Refining a nanobody against a Halieaceae magnesium transporter

Our target is a magnesium transporter from Halieaceae, or possibly one domain of it: MQRTTLMLELEPRQVKALLAFTRQVSRDEVKRLLGDDVDPEAVISALEEFHWQLASSGDREALELMSRYG

Our starting binder is this nanobody, numbered sequentially along its chain: EVQLVESGGGLVQPGGSLTLSCAASGFTVSSYTMAWYRQAPGKKRELVAGIRSRDIAVYMDSVKGRFTISRDNAKNSVYLQMNSLRAEDTAVYYCAAGERPGRKFDYWGQGTLVTVSS

Modelled complex:
């Protein structure tokens, strides 16, 4: 299985916005926005991996969200 | 039926060590995000440590360097090694399991009490 590895530099406001989106977005909302051409699970799982990677790198908001809503 | 059973809690002096164990049944720990949470009297439950596939782990700042989460896939178990224990580590410790990282954990154990006291 081929994977893509990226190095990203994000502003704190971008990180906060993406974490909030990841927490709230549902499969139905992804399907409504993108239709049948995009697997909603692919979007959701990528955002969840993003959250975990931030938490594993020590991002405090990512860790706090896991603690609060876990 | 999914079950998580914690063990290893007890009374320990400050500076001491304990190992907590979480035995899982009904699912494979290697396929799940596993975590330890704790709840002290009068406080909200908080994340302590978590682990995913390939042993990528997360830790809260207050325990980093003192606690280690690990997994034994052959025993379908997760562990929390707690060293240099402090009074503020006193809590009921819960094992949790979830299929999706960054989301609510679906399964929780009943908890094991850790008391750190002189």
């Amino acid at each position: 299985m081929q994977r893509t590895t990226l190095m990203l530099e994000l502003e704190p406001r971008q990180v906060k916005a993406l974490l909030a989106f990841t927490r709230q977005v549902s499969r139905d909302e992804v399907k409504r926005l993108l239709g049948d051409d995009v697997d909603p699970e692919a979007v959701i799982s990528a955002l969840e991996e993003f959250h975990w990677q931030l938490a594993s790198s020590g991002d405090r908001e990512a860790l706090e969200l896991m603690s609060r809503y876990g | 039926e999914v079950q998580l059973v914690e063990s290893g809690g007890g009374l320990v002096q400050p500076g001491g060590s304990l190992t907590l164990s979480c035995a899982a049944s009904g699912f494979t720990v290697s396929s799940y995000t596993m975590a330890w949470y704790r709840q002290a009297p009068g406080k909200k439950r908080e994340l302590v440590a978590g682990i995913r596939s390939r042993d990528i782990a997360v830790y809260m700042d207050s325990v980093k360097g003192r606690f280690t989460i690990s997994r034994d896939n052959a025993k379908n178990s997760v562990y929390l090694q707690m060293n240099s224990l402090r009074a503020e580590d006193t809590a009921v410790y819960y094992c949790a399991a979830g299929e999706r990282p960054g989301r609510k954990f679906d399964y929780w154990g009943q908890g094991t009490l850790v008391t750190v006291s002189s």

All the structures and binding outcomes that follow are computed predictions, and none has been measured.

We begin with K104L, in the binder's CDR3 loop, where Lys104 only grazes the target's Tyr69 and Gly70. The binder with K104L is predicted to bind less avidly than the starting design. It has no reliable placement on the target, and the lysine's sparse contacts do not explain why. We keep the lysine.

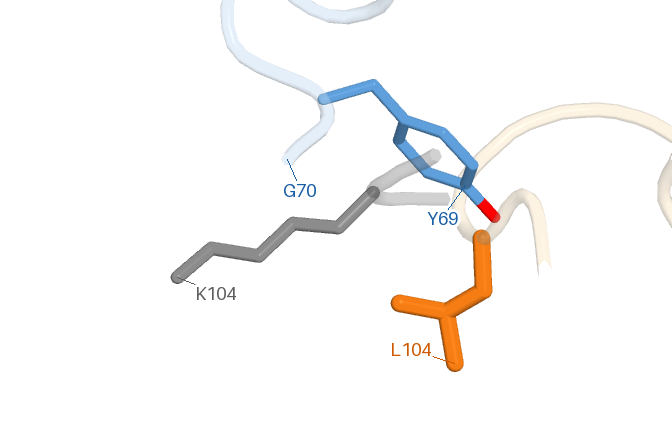
K104L beside the target's Tyr69 and Gly70, with the old side chain in gray, the new one in orange and target residues in blue. Dashes in these pictures mark polar contacts in a single prediction; the text follows the consensus of the predictions, so the two can differ.

The second trial is R100K, also in CDR3. Arg100 forms salt bridges with the target's Glu41 and Glu48 and lies against the latter. The predicted binding outlook is negative relative to the starting design. No trustworthy complex emerges. Since lysine keeps the charge, we may infer that arginine's reach and broad guanidinium group matter for spanning both glutamates.

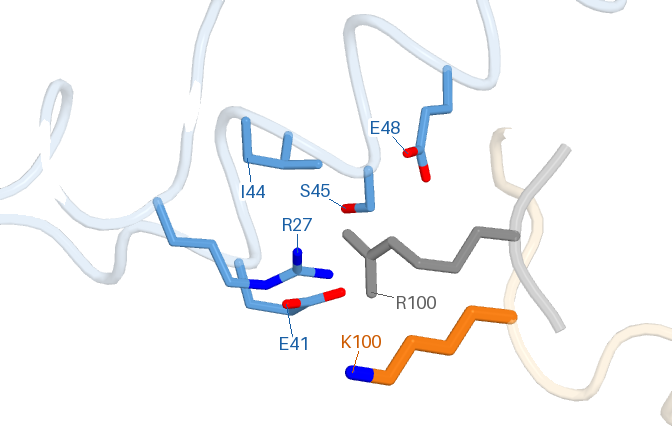
R100K with the target's Arg27, Glu41, Ile44, Ser45 and Glu48.

Next come P101H and R103F together. The binder's Pro101 rests on the target's Glu48 and Trp52, while its Arg103 pairs with Glu48 and hydrogen bonds to the target backbone at Thr22, Arg23 and Val25. Introducing this pair lowers the predicted affinity, so the starting design stands. The variant's position is uncertain. Phenylalanine cannot make arginine's polar bonds, a plausible cost, though the histidine may also contribute.

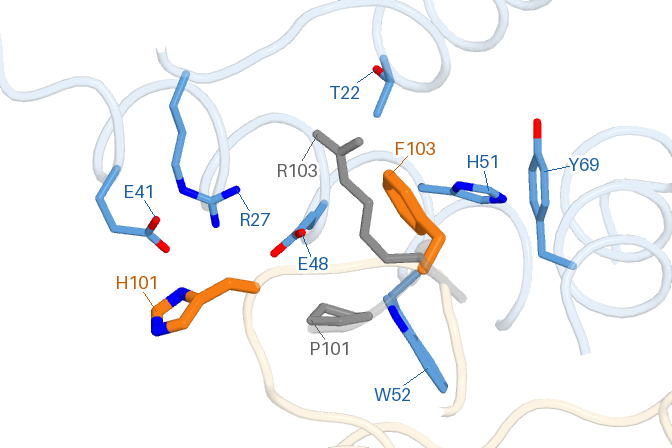
P101H and R103F among target residues including Thr22, Glu48, His51 and Trp52.

The fourth trial takes us to CDR2, with R52I and V58M. The binder's Arg52 forms a salt bridge with the target's Glu49 and leans on the target's Trp52, which happens to share its number. The binder's Val58 touches that tryptophan and the target's Ala55 and Ser56. With these replacements, the complex is expected to form less readily than with the starting design. No dependable arrangement is found. Losing a polar partner for Glu49 could be responsible, but we cannot separate the two changes.

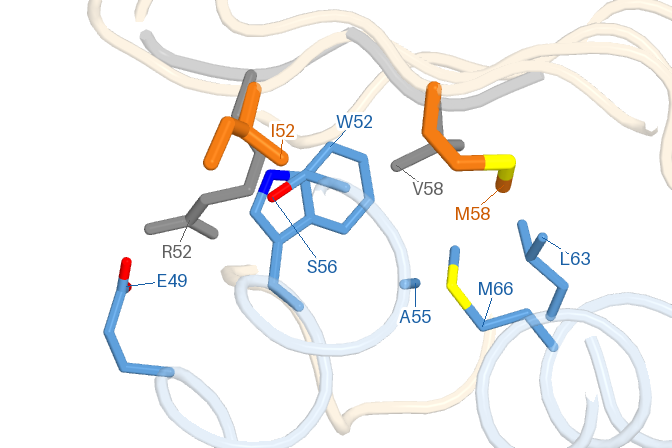
R52I and V58M laid onto the earlier design's pose, with the target's Glu49, Trp52, Ala55 and Ser56.

Now consider V58I alone, at that same valine beside the target's Trp52, Ala55 and Ser56. The modelled interface is likely better than that of the starting design. Isoleucine keeps those contacts and also reaches the target's Leu63 and Met66. Elsewhere, the binder's Arg54 gains a salt bridge to Glu49 and its Met60 meets Leu63, although its Leu47 loses touch with Met66. The extra carbon probably fills out a hydrophobic patch that valine only partly covers. We carry V58I forward in the best design so far.

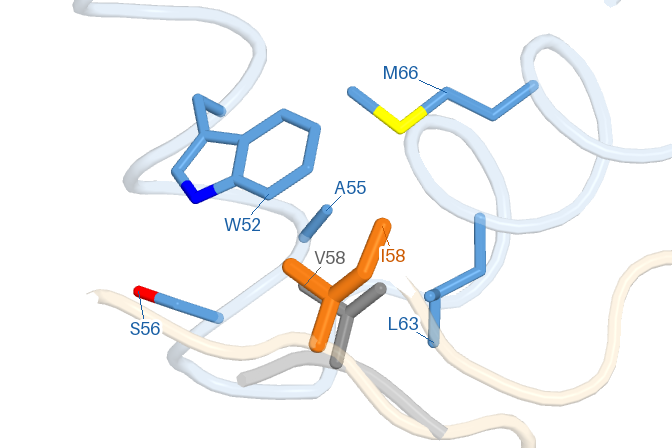
V58I with the target's Trp52, Ala55, Ser56, Leu63 and Met66.

The sixth trial combines R52M and R54G. Both binder arginines now pair with the target's Glu49, with Arg52 also touching the target's Trp52 and Arg54 lying against its similarly charged Arg3. This binder is predicted to bind far less avidly than the best design so far. It cannot be placed with confidence. Removing both partners of Glu49 may cost more than is gained by easing the repulsion with Arg3.

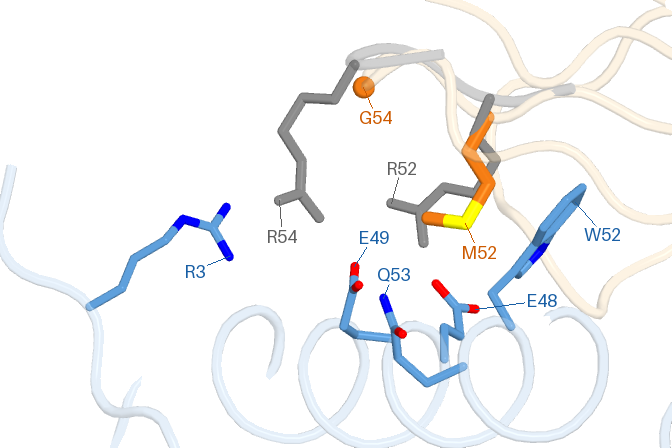
R52M and R54G near the target's Arg3, Glu49 and Trp52.

Then we have R52N, changing only the arginine that contacts the target's Glu49 and Trp52. The predicted binding outlook is about neutral, and the best design so far stays as it is. Asparagine still lies against the tryptophan and offers Glu49 a hydrogen bond. Apparently a smaller polar residue can stand in for this salt bridge.

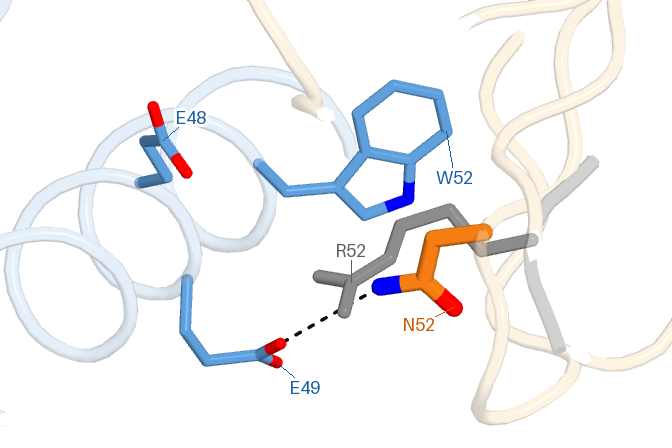
R52N with the target's Glu48, Glu49 and Trp52.

The eighth trial, R52V, replaces the same arginine beside the target's Glu49 and Trp52. Introducing valine greatly reduces the predicted affinity, and we keep the arginine. There is no credible bound structure to inspect. The contrast with asparagine suggests that this site next to a glutamate tolerates losing the charge, but suits a branched, nonpolar side chain poorly.

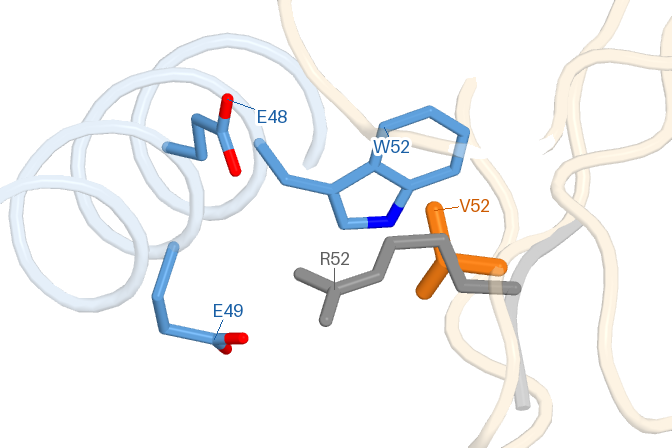
R52V laid onto the earlier design's pose, with the target's Glu48, Glu49 and Trp52.

Next are I58M and F105T. The binder's Ile58 covers the target patch that includes Trp52, Leu63 and Met66, and Phe105, in CDR3, rests on the target's Gly70. If the binder undergoes both replacements, its complex is expected to form far less readily than that of the best design so far. The binding geometry is unresolved. Flexible methionine may fit the patch less snugly, or threonine may be too small to replace the ring.

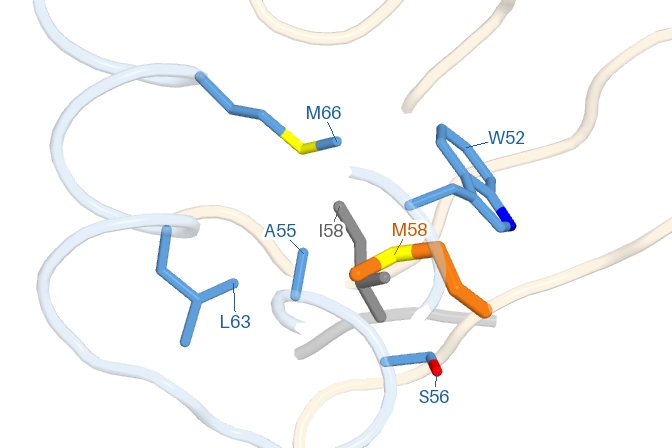
I58M with the target's Trp52, Ala55, Ser56, Leu63 and Met66.

The tenth trial pairs R52N with G102V. The binder's Arg52 contacts the target's Glu49 and Trp52, while Gly102, in CDR3, hardly reaches the target's His51 and Met66. The modelled interface is likely far better than that of the best design so far. Val102 nestles against the target's Glu48, His51, Trp52 and Met66. Asn52 touches the tryptophan, this time without bonding to Glu49, and the binder's Arg103 loses its hydrogen bond to the backbone of the target's Arg23. Because R52N alone is neutral, valine probably supplies the gain by filling space that glycine leaves empty. Both replacements join V58I in the best design so far.

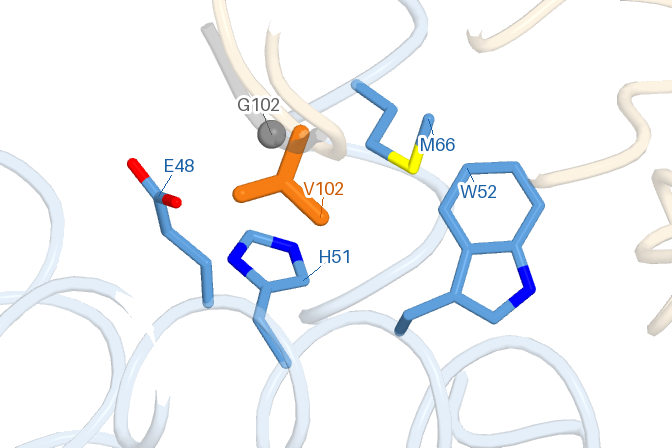
G102V with the target's Glu48, His51, Trp52 and Met66.

On this background we try P101L and F105Y. The binder's Pro101 now sits on the target's Trp52, and its Phe105 on the target's Gly70. The variant is expected to bind far less avidly than the best design so far. Leucine touches the target's Glu48 and Trp52, but tyrosine finds no lasting contact. Among other shifts, the binder's Val102 leaves Trp52 and meets the target's Tyr69. Either replacement may be disturbing the fit of the loop.

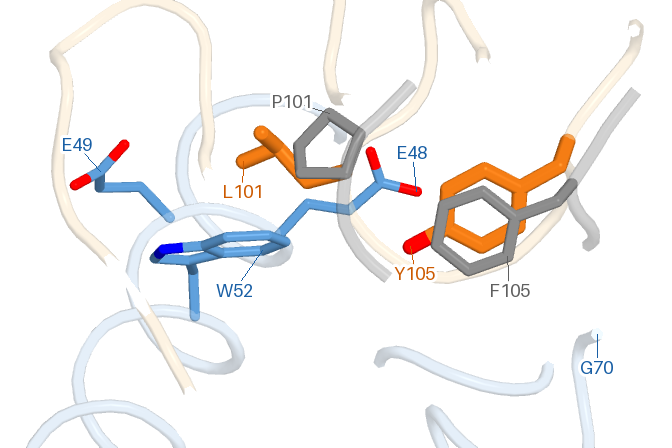
P101L and F105Y with the target's Glu48, Glu49, Trp52 and Gly70.

The twelfth trial brings I51Y and R54Y into CDR2. Ile51 only brushes the target's Trp52, while Arg54 lies against the target's Arg3 and pairs with its Glu49. The predicted binding outlook is strongly negative, and neither replacement is kept. Tyr51 remains marginal, and Tyr54 touches Arg3 but has no salt bridge. Some contacts appear elsewhere, yet the binder's Ile58, Val102 and Phe105 lose the target's Leu63, Trp52 and Gly70, respectively. The missing charge pair and the added bulk are both possible causes.

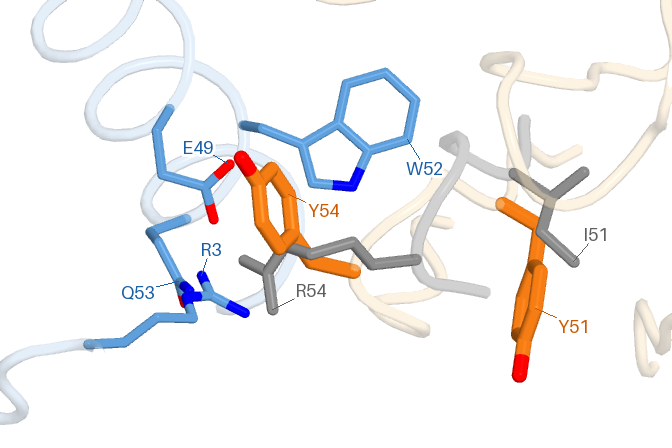
I51Y and R54Y with the target's Arg3, Glu49, Trp52 and Gln53.

Now take P101D alone, at the proline resting on the target's Trp52. Introducing aspartate sharply lowers the predicted affinity relative to the best design so far. The new residue gives up the tryptophan contact and puts a negative charge near the target's Glu48. Repulsion is a likely reason, perhaps compounded by losing proline's restraint on the loop.

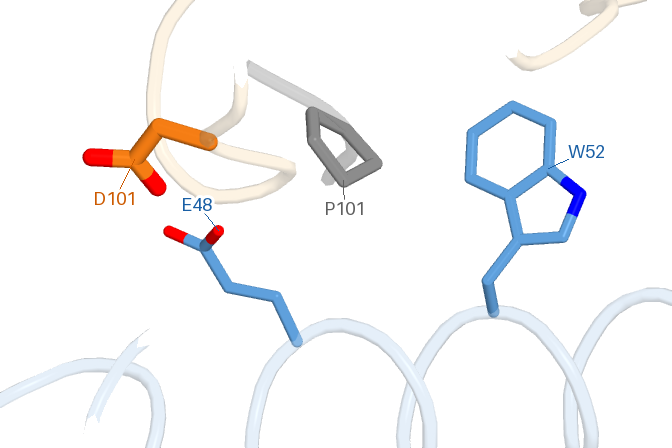
P101D beside the target's Glu48 and Trp52.

The fourteenth trial combines T33W and R100S. Thr33, in CDR1, touches the target's Trp52, and the binder's Arg100 bridges the target's Glu41 and Glu48, close to its Arg27. With these replacements, the complex is expected to form far less readily, so neither goes forward. Trp33 still meets Trp52, and Ser100 hydrogen bonds to Glu48, but both salt bridges are gone. The binder's Val102 also parts from the target's Trp52 and Met66. Lost charge pairing, crowding by the larger ring, or both could explain this.

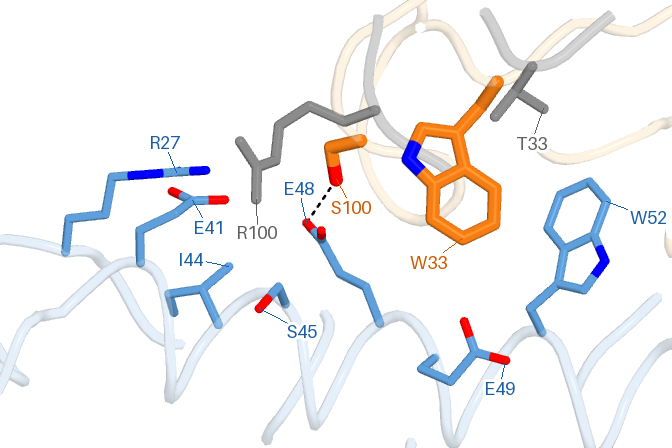
T33W and R100S among target residues including Arg27, Glu41, Glu48 and Trp52.

We turn to N52V and R103S. The binder's Asn52 lies against the target's Trp52, while its Arg103 pairs with the target's Glu48 and bonds to the backbone of Thr22. The modelled interface is likely far worse than that of the best design so far. No convincing placement results. Valine has already fared badly at this position, and serine lacks arginine's charge and reach, so both may contribute.

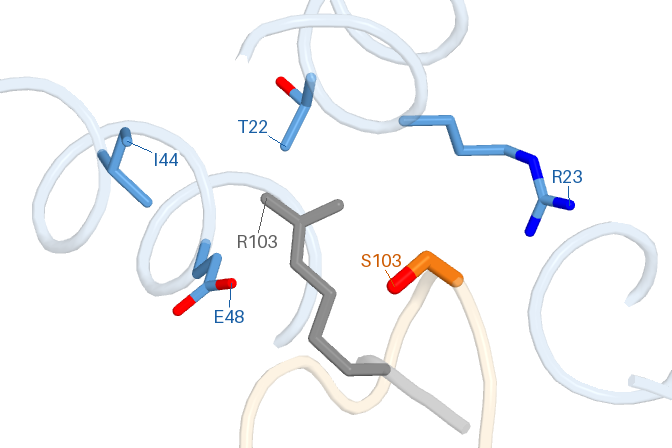
R103S with the target's Thr22, Arg23, Ile44 and Glu48.

The sixteenth trial is I56N with R103F. Ile56, in CDR2, touches the target's Trp52 and hydrogen bonds to it through its own backbone, while the binder's Arg103 holds the target's Thr22 and Glu48. This binder is predicted to bind far less avidly than the best design so far. Asn56 preserves both interactions with the tryptophan, whereas Phe103 trades arginine's partners for the target's His51 and Met66. The binder's Pro101 and Phe105 also slip off Trp52 and Gly70. The contacts point toward the lost arginine, though this trial does not isolate it.

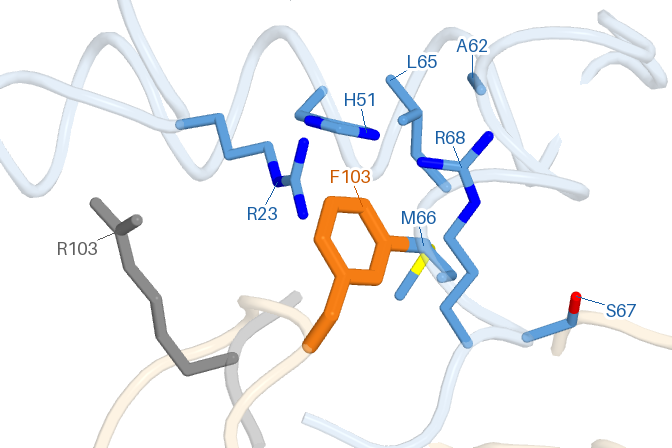
R103F among target residues including Arg23, His51 and Met66.

The best design overall therefore carries R52N, V58I and G102V, and is predicted to bind far better than the starting nanobody, with a confidently modelled interface.

Here is its sequence: EVQLVESGGGLVQPGGSLTLSCAASGFTVSSYTMAWYRQAPGKKRELVAGINSRDIAIYMDSVKGRFTISRDNAKNSVYLQMNSLRAEDTAVYYCAAGERPVRKFDYWGQGTLVTVSS

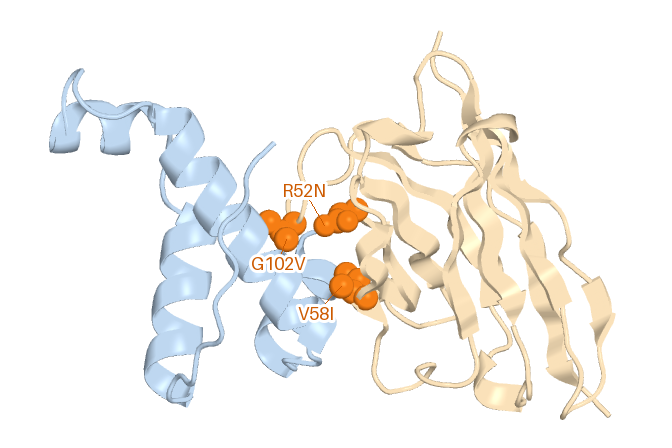
The whole final complex, with the target in pale blue, the binder in pale orange and the side chains changed by R52N, V58I and G102V as orange spheres.

So what does this target want from a binder? The predictions favor compact, branched hydrophobic side chains on the helical surface around its Trp52 and Met66: isoleucine at binder position 58 and valine at 102. The binder's Thr33, Ile56 and Pro101 help surround that tryptophan, and its Phe105 covers the target's Gly70. Framework residues Tyr37, Leu47, Met60 and Asp61 add contacts that these trials leave untested.

Facing the target's Glu41, Glu48 and Glu49, the predictions favor positive or polar partners. That means arginine at binder position 100, where even lysine falls short, and asparagine or arginine at 52. Arginines at 54 and 103 also look worth keeping, though that evidence comes from paired replacements. The predictions argue against a nonpolar residue at binder position 52, a negative charge at 101, and assuming that a residue with little contact, such as Lys104, is free to change.